We begin with a helical minibinder of 65 residues, set against a GTA-gp10 family protein from Rhizobium leguminosarum.

The target: MGNVHRGEVSLVAGDNIHVIRFTMNSICQLEDCLGKPVTEIAALLQNPSSFRMGMARAILWAGLLDKNPEVTLETAGDIATDVGIPACMNAIGKAFSLAFPSESEQKEVEKRPQKAATD

The starting design: SSALEKALEKAREKLKGDEKAIEKAERKFEKLSEYYEREGYSEEEQEELFNFAFDFMYFQYRMNN

The two are predicted to dock like this:
Amino acid sequence: MGNVHRGEVSLVAGDNIHVIRFTMNSICQLEDCLGKPVTEIAALLQNPSSFRMGMARAILWAGLLDKNPEVTLETAGDIATDVGIPACMNAIGKAFSLAFPSESEQKEVEKRPQKAATD
Amino acid sequence: SSALEKALEKAREKLKGDEKAIEKAERKFEKLSEYYEREGYSEEEQEELFNFAFDFMYFQYRMNN
Repeated sequence: MGNVHRGEVSLVAGDNIHVIRFTMNSICQLEDCLGKPVTEIAALLQNPSSFRMGMARAILWAGLLDKNPEVTLETAGDIATDVGIPACMNAIGKAFSLAFPSESEQKEVEKRPQKAATD
Repeated sequence: SSALEKALEKAREKLKGDEKAIEKAERKFEKLSEYYEREGYSEEEQEELFNFAFDFMYFQYRMNN
């Protein structure tokens, strides 16, 4: 099960559970894969006319690398197919938000001794 | 749709105080709603896709402000 305090989000595909998490290393690998900085990638993902399934697959692939260093783009695509695109995109968005918390979110995490994990 | 209304409410709350950003988000989400309806996504699927769209819109907003 993914731990949101570590920036982990779980993605369920039938009987399988996949954990995704974005780190500096996986974001760099994503940028290298797509040839674009992460801020440009974020802008393209918000616009249906520029959105491509290959981008969605690459982002899922990068999220899977933390727990699955050998994962391929093809395997990420198969996972997305099994889960369904809307659920995958939802999980990707959550994991991305957890990797780039706002200043106020950062201060709340540092202040608390993990009590928020119960809810 | 109900999914669109929920997405607009979240955007207005999170962007409270920045009318330009709210207006931009509203236009973007209305266009997304038309696209999702045309593609035949269910309300639940649209909620998931709007969550994704909001998360990246908000990431970009924070990087620019």

Nothing here is measured: every structure and every judgment about binding comes from computation.

The binder lays its third helix across the target. At one end of that helix, Glu45, Glu48 and Leu49 gather around the target's Pro86, joined by Tyr41 from the preceding loop. Next come Phe52, Phe56 and Phe59, covering a largely hydrophobic surface that includes the target's Ala42, Leu45, Met89 and Phe96. The binder's Glu48, Asp55 and Arg62 hydrogen-bond to the target's backbone, while its second helix reaches the target's Gln46 and Pro48.

Each new design mutates the template, meaning the best design so far, and is compared with it.

## Design 1

Glu45→Asp + Phe52→Leu + Phe56→Arg ranks far lower, and the binder can no longer be placed reliably. Phe52 had covered the target's Leu45 and Met89, and Phe56 its Leu45, Ile92 and Phe96. A charge among such greasy residues is probably costly, but we cannot apportion blame from this design.

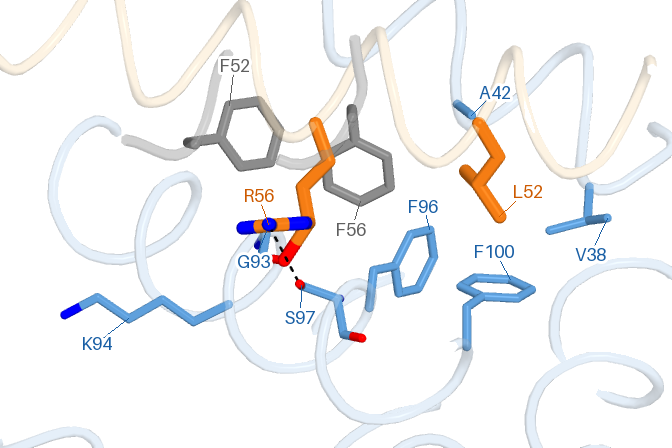
Phe56→Arg and Phe52→Leu near the target's Ala42, Gly93 and Phe96, with old side chains gray, new ones orange and target residues blue. Throughout, dashed lines are the polar contacts of just the one model drawn; a bond that most other predictions lack is treated as absent in the text.

## Design 2

With Tyr41→Phe + Glu48→Arg + Gln60→Leu, predicted binding is weaker. Phe41 still touches the target's Pro86, but Arg48 drops the hydrogen bond to the backbone of Ala87. Leu60 trades a hydrogen bond to the target's Gln46 for contact with Thr39 and Ala42. These losses may outweigh a new bond between the binder's Asn51 and the target's Asn90.

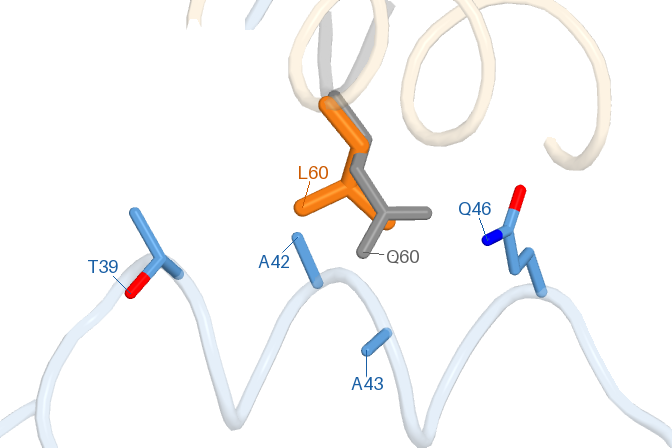
Gln60→Leu beside the target's Thr39, Ala42, Ala43 and Gln46.

## Design 3

Phe52→Leu on its own is expected to hurt badly, leaving no dependable model of the complex. Leucine is still hydrophobic, so the target's Leu45 and Met89 seem to need something more particular, perhaps the reach and flat face of the ring. This mutation alone could account for design 1.

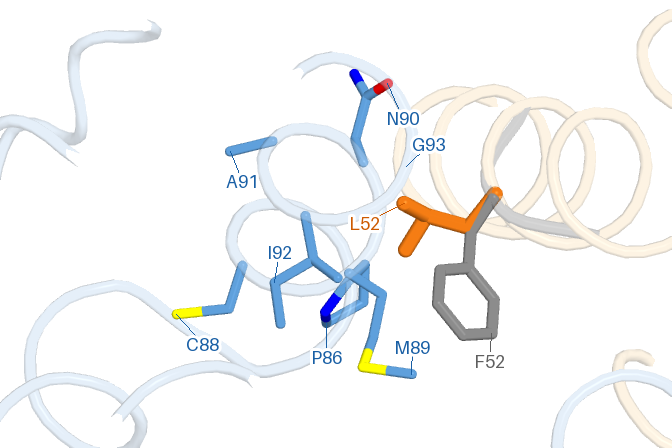
Phe52→Leu, overlaid on the earlier pose, near the target's Met89, Asn90 and Ile92.

## Design 4

Ala53→Leu ranks lower. The binder's alanine only grazed the target's Gln46; leucine makes real contact, and a salt bridge appears between the binder's Lys14 and the target's Glu105. The contacts grow, so they do not explain the drop.

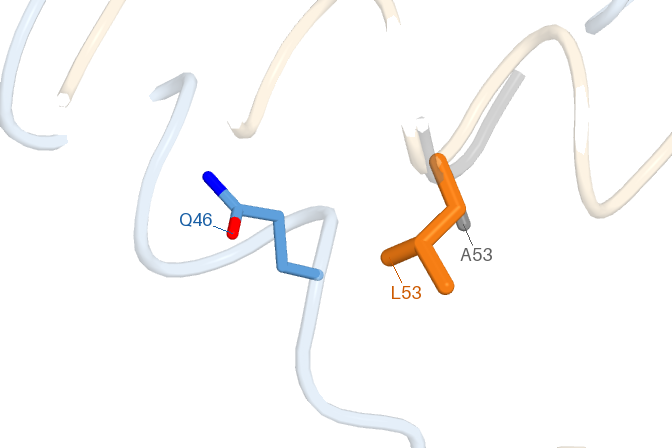
Ala53→Leu next to the target's Gln46.

## Design 5

Predicted binding is much weaker for Glu45→Gln + Phe52→Leu + Phe56→Arg, with no trustworthy placement. Only the binder's residue 45, beside the target's Pro86, differs from design 1. Both designs strip the same rings from the hydrophobic surface, which hides any preference at 45.

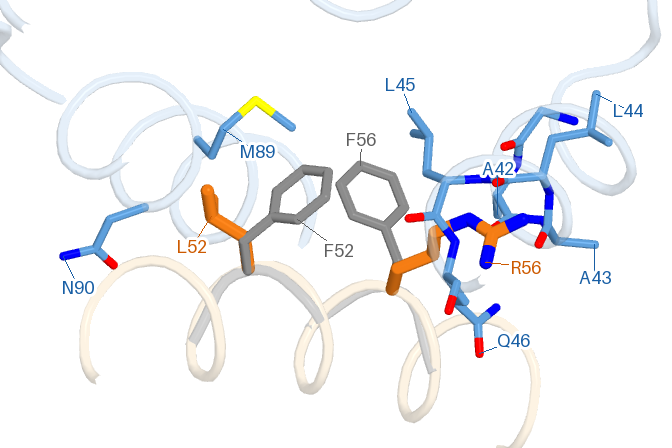
Phe56→Arg and Phe52→Leu, overlaid on the earlier pose, near the target's Ala42, Leu45, Gln46 and Met89.

## Design 6

Phe59→Lys is expected to hurt severely, and the binder's position becomes uncertain. The ring had nestled among the target's Val38, Thr39, Ala42, Phe96 and Phe100. Lysine presumably pays to shed water there and finds no opposite charge in return.

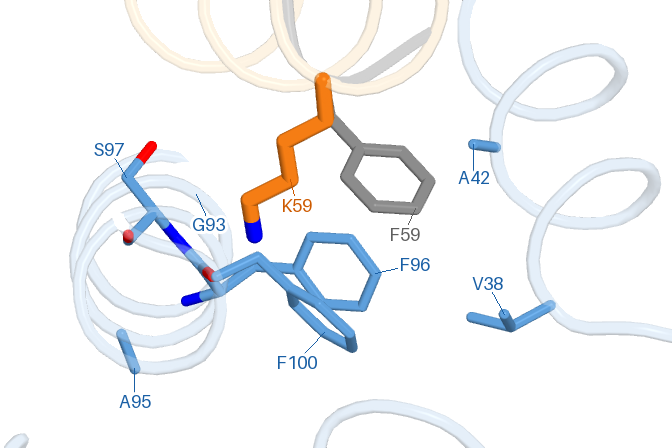
Phe59→Lys, overlaid on the earlier pose, near the target's Val38, Ala42, Phe96 and Phe100.

## Design 7

Phe59→Met ranks lower, though the binder stays docked. Methionine keeps the target's Phe96 and Phe100 but lets go of Val38, Thr39 and Ala42. Taken with the lysine, this suggests that greasy character holds the site together, while a broad ring fills it better.

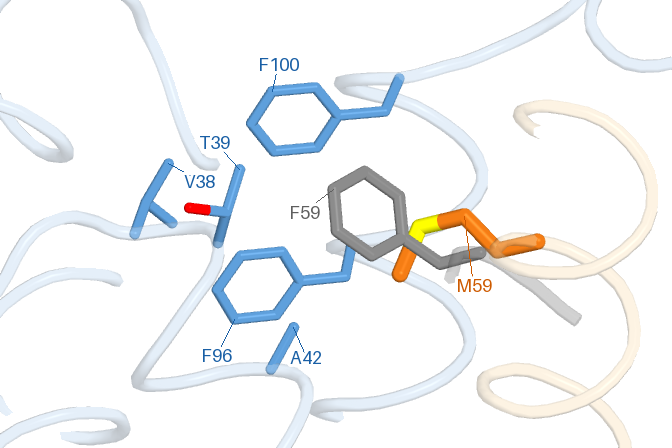
Phe59→Met among the target's Val38, Thr39, Ala42, Phe96 and Phe100.

## Design 8

For Ala53→Gly, predicted binding is weaker. Residue 53 still just brushes the target's Gln46, but the binder's nearby Phe56 loses both its contact and its backbone hydrogen bond with that glutamine. Glycine may loosen the helix. Alanine thus outranks both a larger and a smaller replacement.

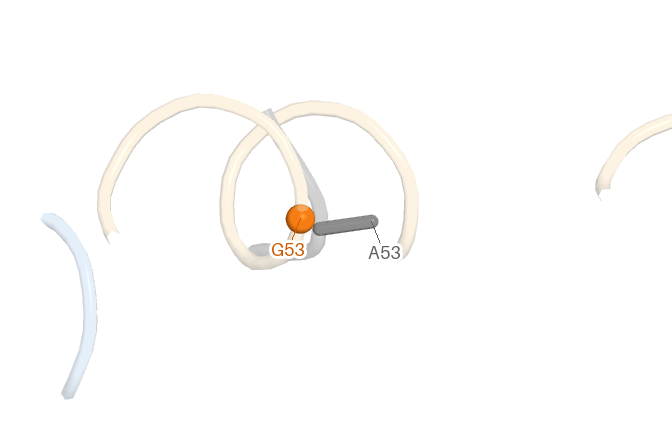
Ala53→Gly, with no target residue close enough to be drawn.

## Design 9

Leu49→Val + Phe52→Leu + Met57→Phe ranks much lower and yields no credible complex. Leu49 had touched the target's Pro86 and Met89, while Met57 hardly reached Gln46. Valine could thin the cover over Met89 further, but Leu52 is already a sufficient explanation.

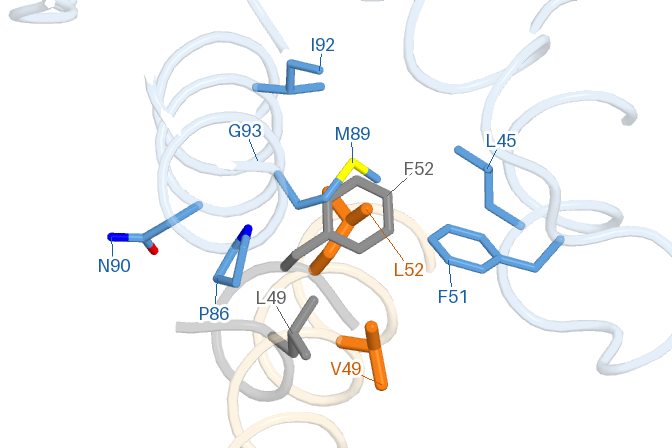
Phe52→Leu and Leu49→Val near the target's Leu45, Pro86 and Met89.

## Design 10

Phe56→Trp is expected to hurt greatly, and the model cannot settle where the binder goes. Phenylalanine sat among the target's Ala42, Leu45, Gln46, Ile92 and Phe96. Tryptophan is aromatic too, so the likely trouble is bulk in a confined space.

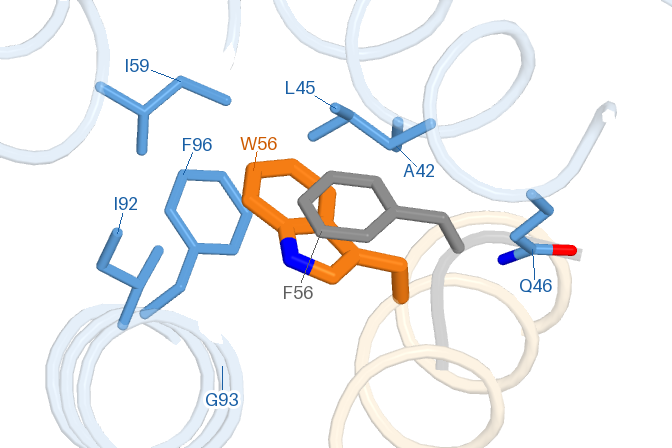
Phe56→Trp near the target's Ala42, Leu45, Ile92 and Phe96.

## Design 11

Under Leu49→Met + Phe52→Trp + Asp55→His, predicted binding is far weaker, without a reliable pose. Tryptophan may crowd the target's Leu45 and Met89. Histidine replaces an aspartate that lay against the target's Gly93 and bonded to the backbone of Lys94. Any of the three mutations could contribute.

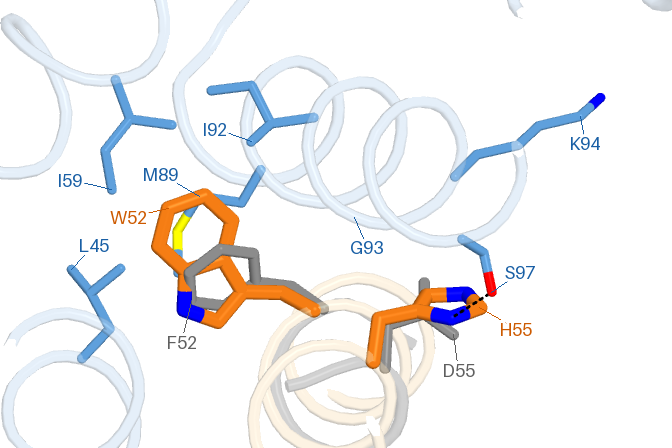
Phe52→Trp and Asp55→His near the target's Leu45, Met89, Gly93 and Lys94.

## Design 12

Phe56→Ile ranks higher and becomes the template. Isoleucine gives up the target's Ile92 but keeps Ala42, Leu45, Gln46 and Phe96, along with the backbone hydrogen bond to Gln46. Farther along, the binder's Gln60 now bonds to the backbone of the target's Thr39, and Arg62 forms a salt bridge with its Glu105. A compact hydrophobic side chain may let the helix seat better, which would also fit the tryptophan result.

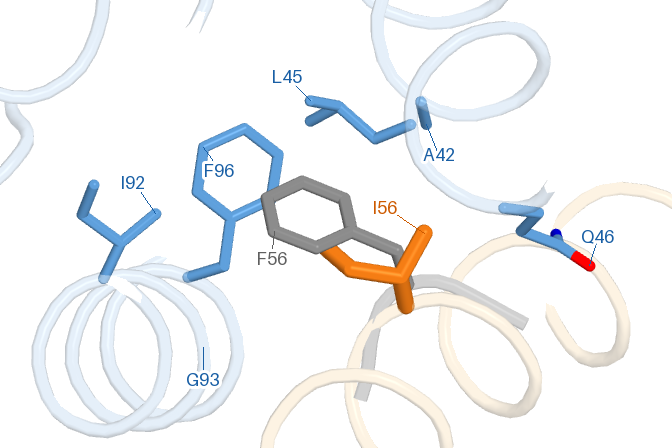
Phe56→Ile among the target's Ala42, Leu45, Gln46, Ile92 and Phe96.

## Design 13

On this template, Leu49→Ile + Gln60→Lys + Arg62→Pro ranks far lower, with the docking left unresolved. Arg62 had supplied that salt bridge and a hydrogen bond to the backbone of the target's Phe100. Proline offers neither and tends to break helices, making it a plausible culprit, though it is not tested alone.

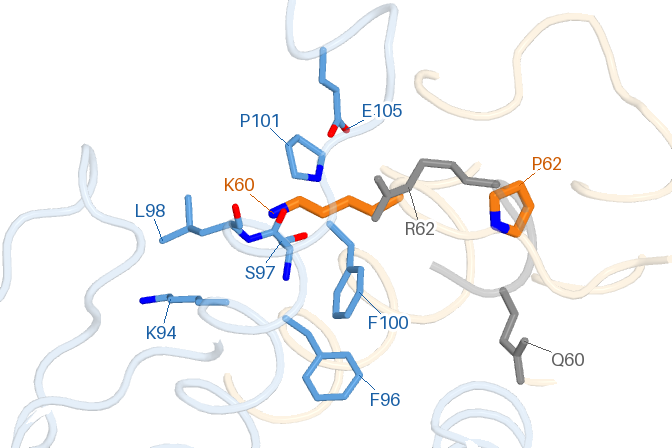
Gln60→Lys and Arg62→Pro, overlaid on the earlier pose, near the target's Phe96, Phe100 and Glu105.

## Design 14

Lys28→Glu + Asn51→Phe + Phe52→Leu is expected to hurt substantially, and no convincing arrangement emerges. Lys28 and Asn51 only skimmed the target's Gln46 and Asn90, respectively. A new ring at 51 apparently cannot replace the one taken from the target's Leu45 and Met89.

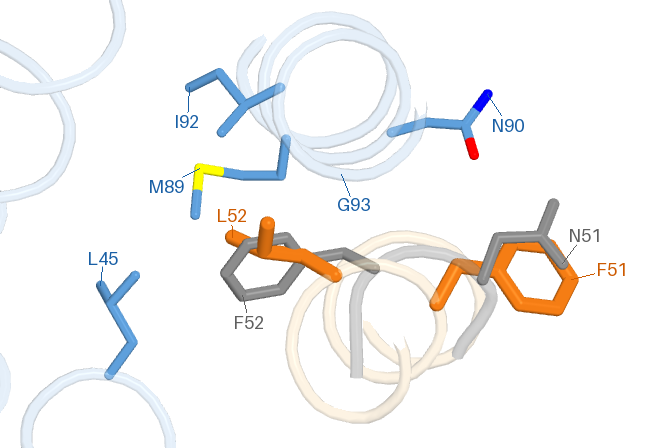
Phe52→Leu and Asn51→Phe near the target's Leu45, Met89 and Asn90.

## Design 15

Predicted binding is much weaker with Tyr41→Glu + Asn51→Gln + Phe52→Ala, and the binder has no clear seat. Alanine would leave the target's Leu45 and Met89 more exposed than leucine does, while glutamate removes a ring from Pro86. The loss of Phe52 is the likeliest cause, given design 3.

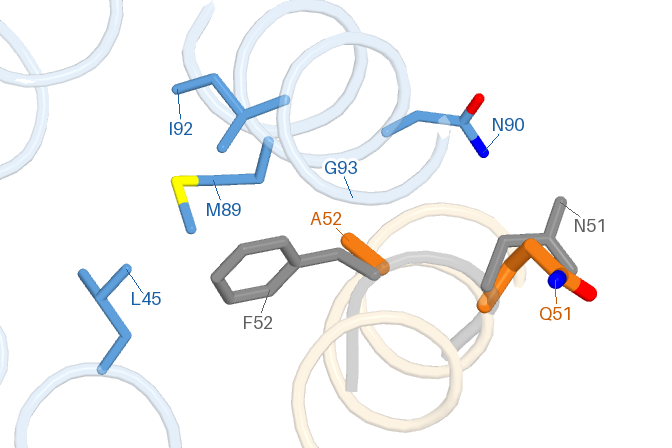
Phe52→Ala and Asn51→Gln near the target's Leu45, Met89 and Asn90.

## Design 16

Glu48→Gln + Gln60→Met + Arg62→Lys is expected to help, and all three mutations enter the template. Gln48 keeps glutamate's contacts, including the hydrogen bond to the backbone of the target's Ala87, without the charge. Met60 gives up the bond to the target's Thr39 and lies against Ala42 and Gln46. Lys62 retains the bond to the backbone of the target's Phe100 and touches Ser102, but loses the Glu105 salt bridge.

Keeping the backbone bonds at 48 and 62 while adding a greasy side chain at 60 may explain the gain, but no single mutation can claim it.

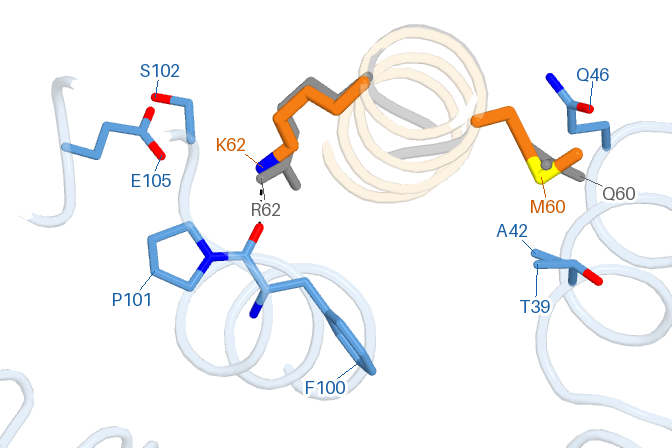
Arg62→Lys and Gln60→Met near the target's Ala42, Gln46, Phe100 and Ser102.

## Design 17

Phe29→Leu + Leu32→Phe + Met63→Ala ranks lower than the updated template. Residue 29 has no lasting contact either way. Phe32 keeps the target's Pro48 and adds Gln46, while the binder's Ile56 loses its side-chain contact with that glutamine. Ala63 no longer reaches the target's Thr39. Those losses may outweigh the new contacts.

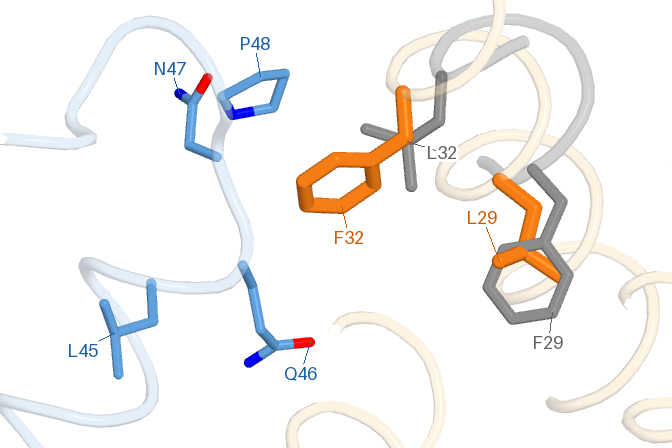
Leu32→Phe and Phe29→Leu near the target's Gln46, Asn47 and Pro48.

## Design 18

With Lys31→Gln + Leu32→Phe + Met60→Lys, predicted binding is weaker. Gln31 just grazes the target's Pro48, and Lys60 adds contact with Ala43 and a hydrogen bond to Gln46. Once more, Phe32 reaches Gln46 as Ile56 loses its hold there. The repetition hints that the larger ring disturbs this corner, though Leu32→Phe is never isolated.

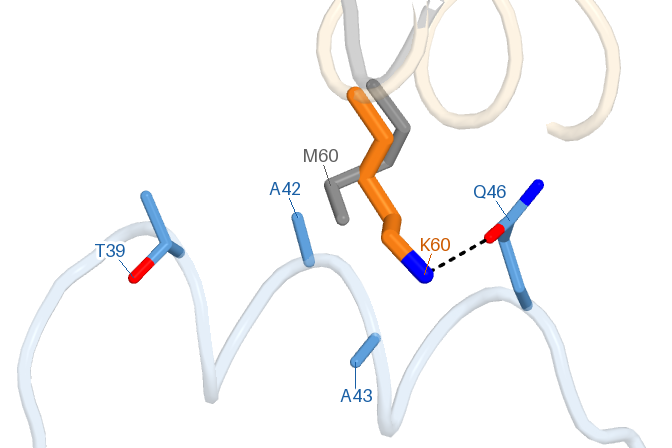
Met60→Lys beside the target's Thr39, Ala42, Ala43 and Gln46.

## What the target asks of a binder

The best overall is design 16, carrying Glu48→Gln + Phe56→Ile + Gln60→Met + Arg62→Lys. Its predicted binding is far stronger than the starting design's, and its interface is modelled with confidence.

Its sequence: SSALEKALEKAREKLKGDEKAIEKAERKFEKLSEYYEREGYSEEEQEQLFNFAFDIMYFMYKMNN

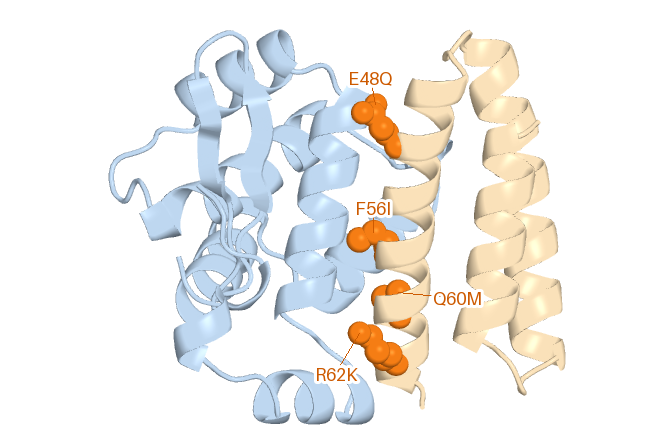
The final complex, with the target pale blue, the binder pale orange and the side chains that differ from the start as orange spheres.

The predictions favor a hydrophobic stripe along the binder's third helix, sized position by position. They favor phenylalanine at 52, over the target's Leu45 and Met89; compact isoleucine at 56, between Ala42, Leu45 and Phe96; and phenylalanine at 59, against Phe96 and Phe100. Beside the stripe, alanine suits position 53.

Around it, the favored design uses Gln48, Asp55 and Lys62 to hydrogen-bond to the target's backbone at Ala87, Lys94 and Phe100. Its Met60 lies over the target's Ala42 and Gln46, and its Leu32 against Pro48. These choices are less certain, since they change only in combination.

The predictions argue against shrinking Phe52, enlarging residue 56 to tryptophan, and putting lysine or methionine at 59. More tentatively, they disfavor proline at 62 and phenylalanine at 32. On this target, they reward a close fit along the stripe more than extra contacts at its edges.